# Mutating a helical minibinder against a DUF3347 protein

The starting design is an 83-residue minibinder that rests its first and third helices against a DUF3347 domain-containing protein from Sphingobacteriaceae. All structures and binding changes described here are computed predictions, not laboratory measurements.

Target sequence: MKNLLIALSLSGFVYSAYACTNANTQQNITETTIVQAENNPEFADAKINAVYQSYIALKNALVANDNALGTSASKALVVAAKEAGLNLKNLNAVANAKNVDAKRAKFNELSLELVDVFKANKLAKGVVYKQYCPMANSNKGGFWLASEKKVRNPYYGDKMMSCGSVKEEIK

Starting binder: NPLSPSEEEKEERTRIRNILANEIMALAEIILEIKKKGKSKKAEELTAEISEIILILIEILKEYATEEFVNAAYQQLEDALNA

Backbone model:
């Protein structure tokens, strides 16, 4: 995924206008209806922060339909969870799954476990978005967490990229 | 075990919702496949015809699904049209 890093940034806010590149070339009007502020959530506990970053890498791999990236991201998450002393019941099923759809099959459950973890830990800056698509998982629904308000669906990828909405902001 | 009559009706309504949703998804995938083959007048006409069918299915879906679910179906159509 292109992170729209906006080269516009001059006066020290490149990062909230461009570094974010989060809408790729969109430092402009469509982006300026709302300046998508650079949201870079950081947990005070470094071990929890590593868990979050590895989880986001996994979510992005599912958005991209990239099994190899999904495997490496979920293995990093296994390591980070161990270092943080977390027992994530669905993590090994995701990490050992042979393809993207098999990883997606347990991703909702894994995401919900991590909601509890992130709510129990101090967020030093930024916001974590809890998002939801009701058509995911054979129309049973599916949650995930994201650093960006813009919906990018990990259950469908490009088949239904914008399916979903922000259900909760974890602060 | 057999379901009560009220639970049986709820199960049937959910099954209908899912049939409609799955048809909408299948048709949206066809739009995506058409767009992969490039742009032509025939491709645009077929896309428009399929889009109208999807909109009819969404109107029926409103009877069986929450507003949130219906909005997800609209988002799927919009994604397909903008692909």
């Amino acid at each position: 995924m292109k992170n729209l890093l906006i080269a516009l940034s001059l006066s020290g806010f490149v990062y909230s206008a461009y570094a974010c590149t989060n809408a790729n070339t969109q430092q402009n009007i469509t982006e300026t209806t709302i300046v998508q502020a650079e949201n870079n959530p950081e947990f005070a506990d470094a071990k929890i922060n590593a868990v979050y970053q590895s989880y986001i890498a996994l979510k992005n791999a599912l958005v991209a339909n990239d099994n190899a990236l999904g495997t490496s991201a979920s293995k990093a998450l296994v390591v980070a969870a161990k270092e943080a002393g977390l027992n994530l019941k669905n993590l090994n099923a995701v990490a050992n799954a042979k393809n993207v759809d098999a990883k997606r099959a347990k991703f909702n459950e894994l995401s919900l476990e991590l909601v509890d973890v992130f709510k129990a830990n101090k967020l030093a800056k930024g916001v974590v978005y809890k998002q939801y698509c009701p058509m995911a998982n054979s129309n049973k629904g599916g949650f995930w967490l994201a650093s960006e308000k813009k919906v990018r669906n990990p259950y469908y990828g490009d088949k239904m990229m914008s399916c979903g909405s922000v259900k909760e902001e974890i602060k | 075990n057999p379901l009560s009559p009220s639970e049986e009706e709820k199960e049937e309504r959910t099954r209908i919702r899912n049939i409609l949703a799955n048809e909408i998804m299948a048709l949206a995938e066809i739009i995506l496949e058409i767009k992969k083959k490039g742009k032509s007048k025939k491709a645009e006409e077929l896309t428009a015809e399929i889009s109208e069918i999807i909109l009819i299915l969404i109107e029926i879906l409103k009877e069986y699904a929450t507003e949130e679910f219906v909005n997800a179906a609209y988002q799927q159509l919009e994604d397909a049209l903008n692909a």

On binder helix 1, R17, N18 and N22 hydrogen-bond to target N139. Binder M25 lies against target M135, Y156 and M160, while E29 and L32 meet target K159.

On helix 3, E68 touches target Y132 and forms a salt bridge with target K167. Binder F69 and A72 cover target P134 and M135, and binder Q75, Q76 and D79 follow the target loop from M160 to G164.

Each mutant is compared with its parent sequence, the best design so far. Mutated positions always belong to the binder.

## A to F at position 21, M to Y at position 25

These mutations yield a binder predicted to grip the target far less firmly than the parent sequence. A21 only grazes target M135 and N139, and M25 nestles against target M135, Y156 and M160. The mutant cannot be placed reliably, perhaps because two rigid rings crowd this face of helix 1.

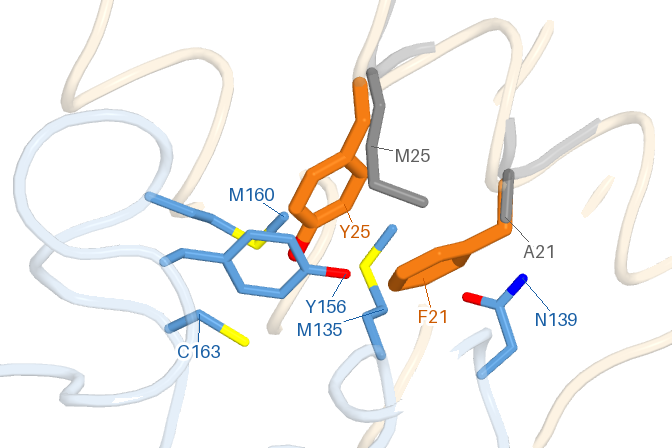
Y replacing M at 25 and F replacing A at 21 near target M135, Y156 and M160, with old side chains gray, new ones orange and target residues blue. Only one of the repeated predictions is pictured each time, with dashes for its possible hydrogen bonds; the text goes by what most predictions agree on, which may be fewer bonds.

## N to S at position 22, F to Y at position 69

By the model's reckoning, this mutant is a much weaker binder, with no dependable placement. Serine may be too short to keep N22's hydrogen bond to target N139, and tyrosine adds a hydroxyl where F69 meets target P134, M135 and N139. Either could be responsible.

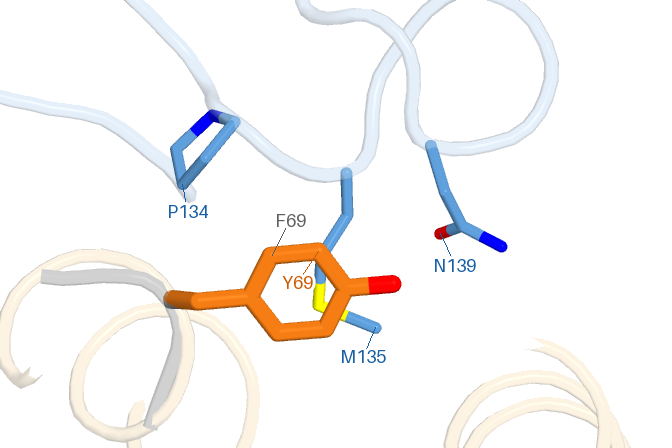
F to Y at position 69, beside target P134, M135 and N139.

## R to Q at position 17, Q to W at position 76

Predicted affinity after these mutations stands below that of the parent sequence. Q17 loses arginine's hydrogen bond to the target N139 backbone. W76 reaches beyond target M160 to M135, Y156 and K159, but binder M25 loses target Y156 and M160, suggesting that the large ring displaces a neighbor.

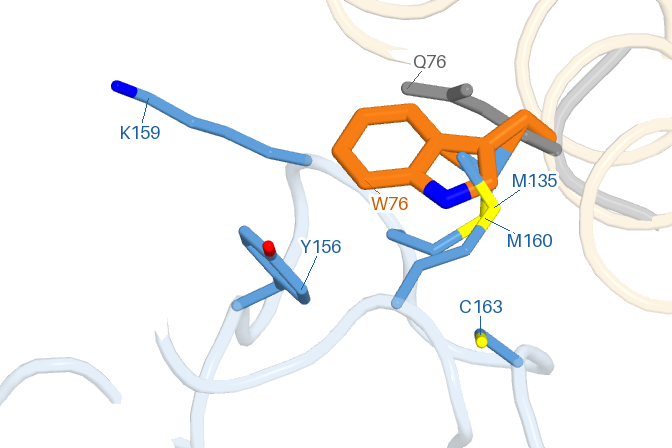
Q to W at position 76, among target M135, Y156, K159 and M160.

## T to E at position 14

This mutant looks like an improvement in the prediction and becomes the parent sequence. Neither side chain makes steady contact from this helix 1 position. Elsewhere, binder I19 and E23 gain target L8 and S11, respectively, while Q75 loses target S162. The contacts offer no direct explanation.

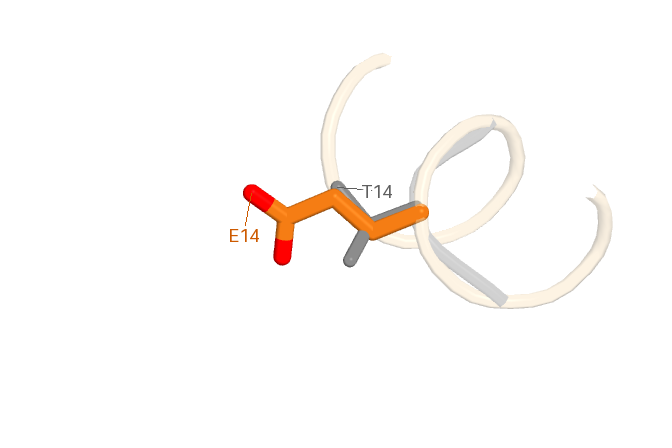
T to E at position 14, with no target residue close enough to draw.

## L to H at position 46, A to F at position 72

The pair yields a binder expected to hold the target far less firmly, and its position becomes uncertain. In the parent sequence, L46 on helix 2 touches target A17 and T21, and A72 sits against target P134 and M135. Phenylalanine may not fit there, though the more polar histidine could also hurt.

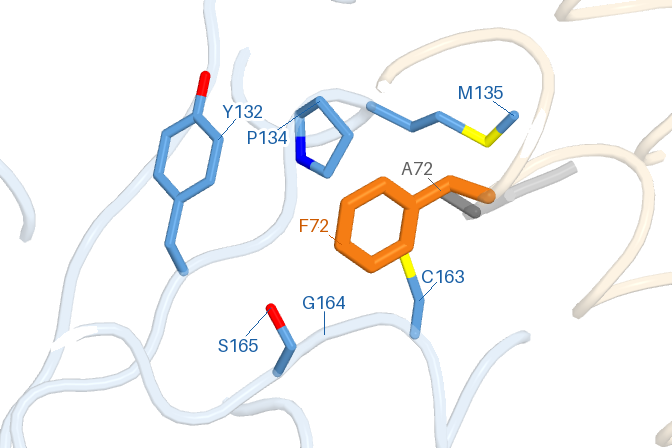
A to F at position 72, near target P134, M135 and C163.

## Y to I at position 64

The model rates this mutant about as good a binder as the parent sequence, which is retained. Y64 on helix 2 only brushes target M1, and I64 has no lasting contact, so there is probably little to lose. Binder E68 gains contact with target P134 without evident benefit.

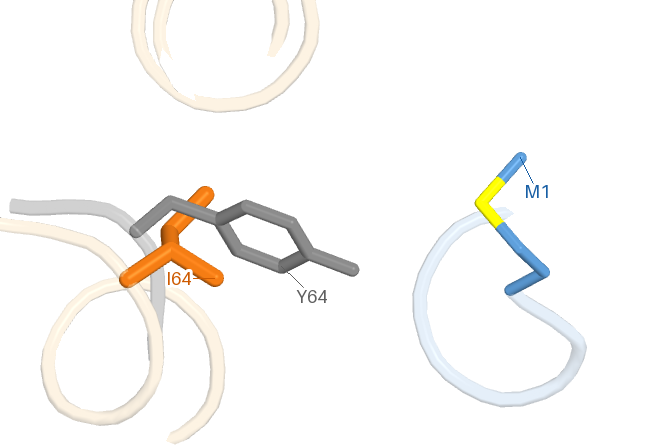
Y to I at position 64, beside target M1.

## E to I at position 68

Computed affinity falls far below that of the parent sequence. E68 leans on target Y132 and pairs with target K167, whereas the mutant has no trustworthy bound arrangement. Isoleucine is uncharged, so the missing salt bridge is a likely cause.

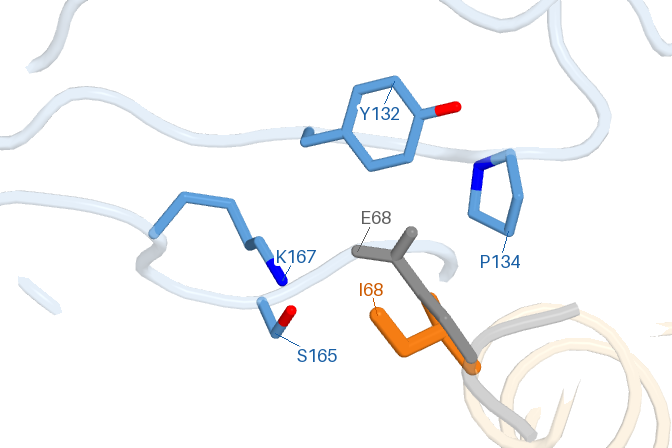
E to I at position 68, near target Y132 and K167.

## R to K at position 17, E to R at position 68

This mutant looks like a large step backward in predicted binding and cannot be docked with confidence. R68 would put a positive charge beside target K167, plausibly turning attraction into repulsion. The shorter K17 might also miss the backbone of target N139.

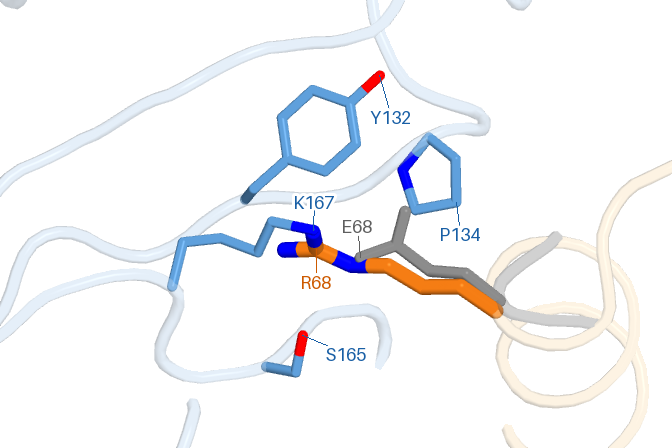
E to R at position 68, near target Y132 and K167.

## E to V at position 68

Valine yields a binder with a much looser predicted grip. V68 gives up target Y132 and K167 and only skims target P134. Binder E29 gains a salt bridge to target K159 and Q75 regains target S162, but these apparently cannot replace what glutamate provides.

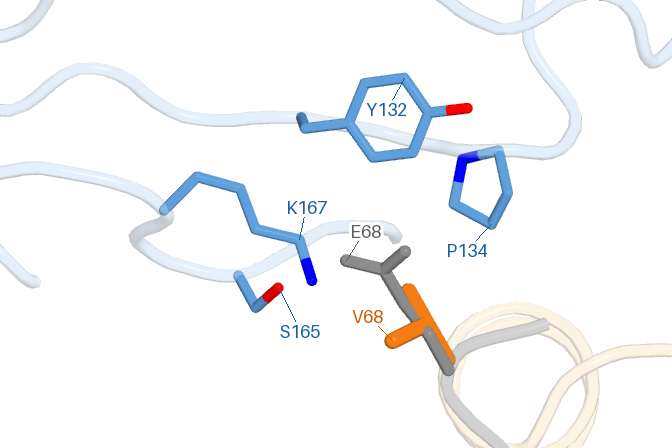
E to V at position 68, near target Y132, P134 and K167.

## L to N at position 57, Y to H at position 64

As modelled, this helix 2 mutant binds far more weakly, with no reliable pose. L57 contacts target A7, and Y64 lightly touches target M1. Since position 64 tolerates isoleucine, suspicion falls on the loss of hydrophobic L57, though neither mutation is tested alone.

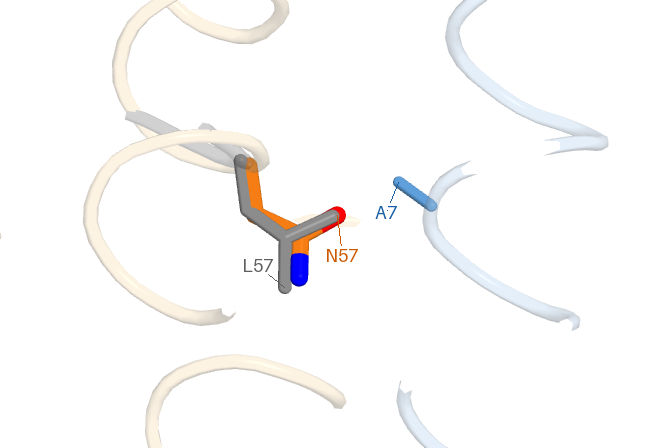
L to N at position 57, beside target A7.

## I to Q at position 30

Expected affinity stands below that of the parent sequence. I30 on helix 1 rests against target Y15 and Y18, and polar Q30 keeps neither, suggesting that a hydrophobic side chain suits those rings better. The binder also shifts, losing contacts with target L4 and L8 and a hydrogen bond to target S11.

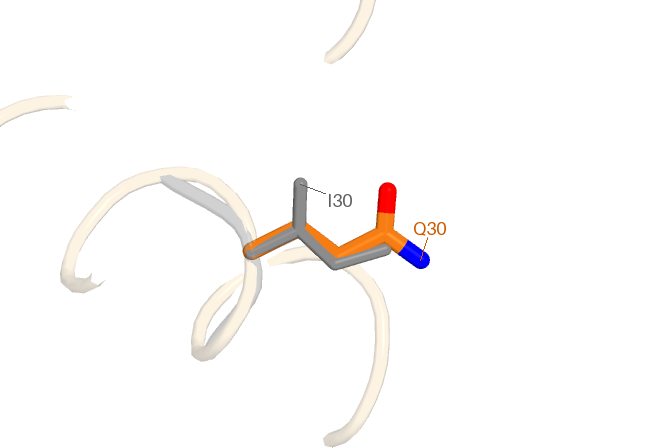
I to Q at position 30, with no target residue within drawing range.

## Q to M at position 76, D to L at position 79

This mutant looks like a gain in predicted binding, and both mutations join E14 in the parent sequence. Where Q76 touches only target M160, M76 meets target M135, Y156, M161, S162 and C163. L79 still touches target S162 but gives up aspartate's hydrogen bonds to target M161 and S162. Binder A28 and L32 also gain target M161. Flexible, nonpolar methionine plausibly suits this sulfur-rich patch, but the credit belongs to the pair.

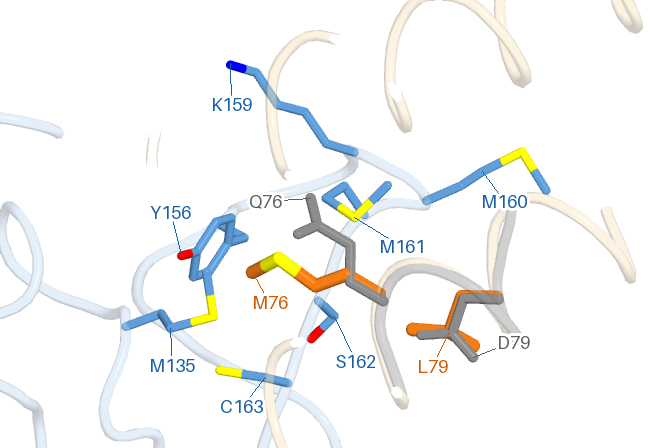
Q to M at position 76 and D to L at position 79, near target M135, Y156 and K159 through C163.

## S to P at position 4

By the model's reckoning, this mutant binds about as well as the parent sequence, and it is not carried forward. Neither residue makes steady target contact from this loop, which may explain the indifference.

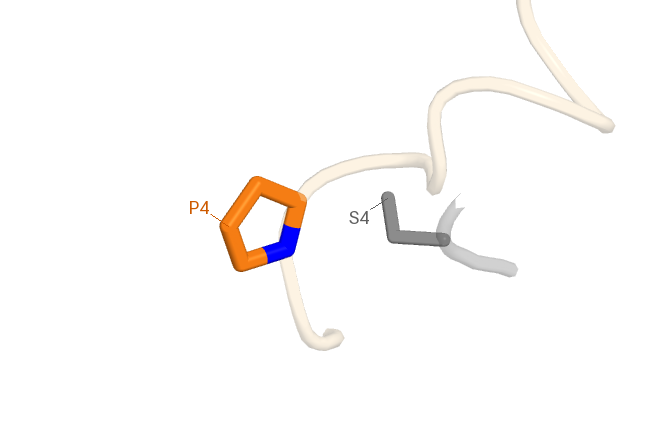
S to P at position 4, with no target residue near enough to show.

## L to S at position 32, A to R at position 72

Predicted affinity drops far below that of the parent sequence, and no convincing complex emerges. L32 contacts target M160 and M161, and A72 tucks against target P134, M135 and C163. Serine removes nonpolar surface, while arginine probably forces bulk and charge into a tight space.

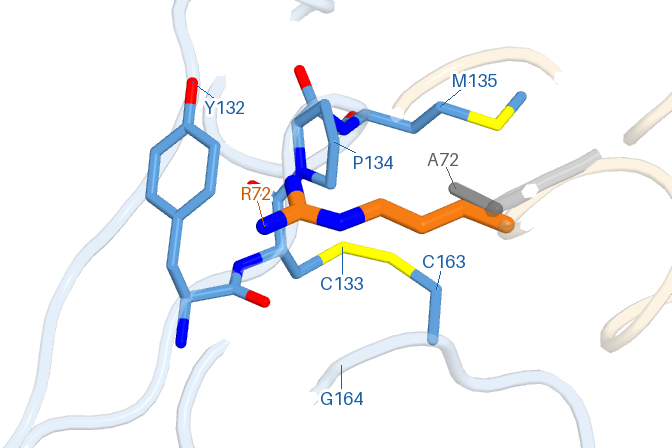
A to R at position 72, among target P134, M135 and C163.

## L to F at position 77, L to S at position 79

These mutations yield a binder predicted to grip more firmly, and both are carried forward. Position 77 has no steady target contact before or after. S79 trades leucine's contact with target S162 for a hydrogen bond to its backbone and touches target M161. Binder E29 and A80 also reach that methionine as A28 leaves it. A small polar residue may fit this loop better, although F77 could contribute indirectly.

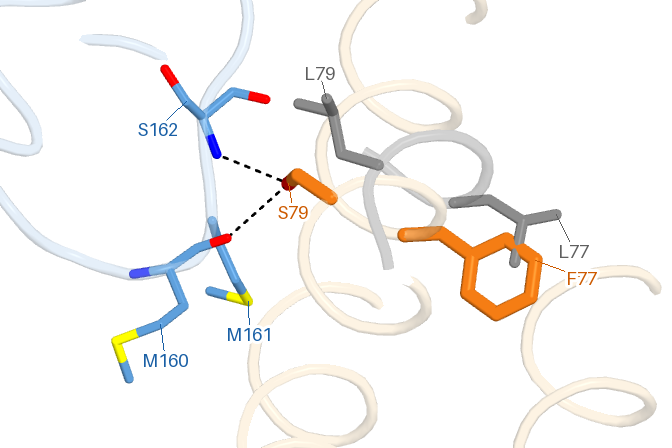
L to S at position 79 and L to F at position 77, with target M160, M161 and S162.

## I to P at position 50

Honestly, this mutant looks like a wash in the prediction, so the parent sequence stays. Neither residue holds a target contact. Proline tends to disrupt helices, and the pose does shift with this helix 2 mutation, but the contacts do not explain why it is tolerated.

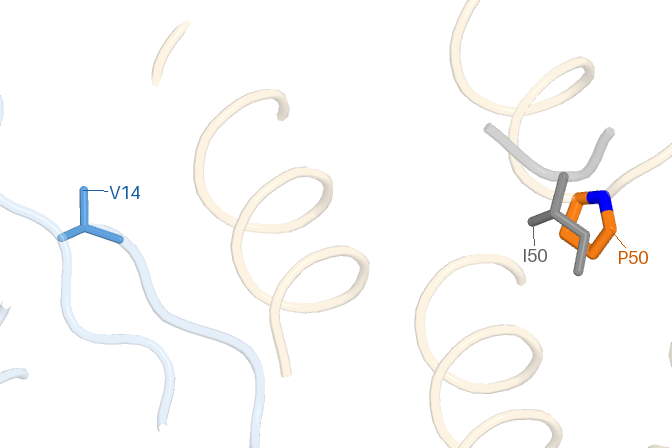
I to P at position 50, with target V14.

## The resulting design

The best design carries E14, M76, F77 and S79. It is predicted to bind far better than the start, with a confidently modelled interface.

Final binder: NPLSPSEEEKEERERIRNILANEIMALAEIILEIKKKGKSKKAEELTAEISEIILILIEILKEYATEEFVNAAYQMFESALNA

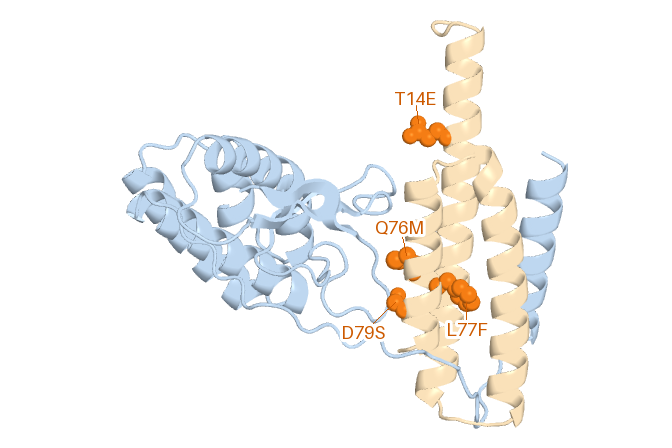
The final complex, with the target pale blue, the binder pale orange and side chains that differ from the start as orange spheres.

## What this target wants

The predictions favor an interface carried by helices 1 and 3. The clearest preference is for glutamate at binder position 68, facing target K167 and Y132. Beside it, aromatic F69 and small A72 cover target P134 and M135, while polar R17 and N22 hydrogen-bond to target N139. Flexible hydrophobic side chains at 25, 32 and 76 suit the target's methionine-rich loops, and serine at 79 can bond to the backbone of target S162. Most of these preferences are inferred from paired mutations and are therefore tentative.

The predictions argue against removing the negative charge at 68 or putting polar glutamine at 30. With less certainty, they also disfavor bulky side chains at 21 and 72 and large rings at 25 and 76.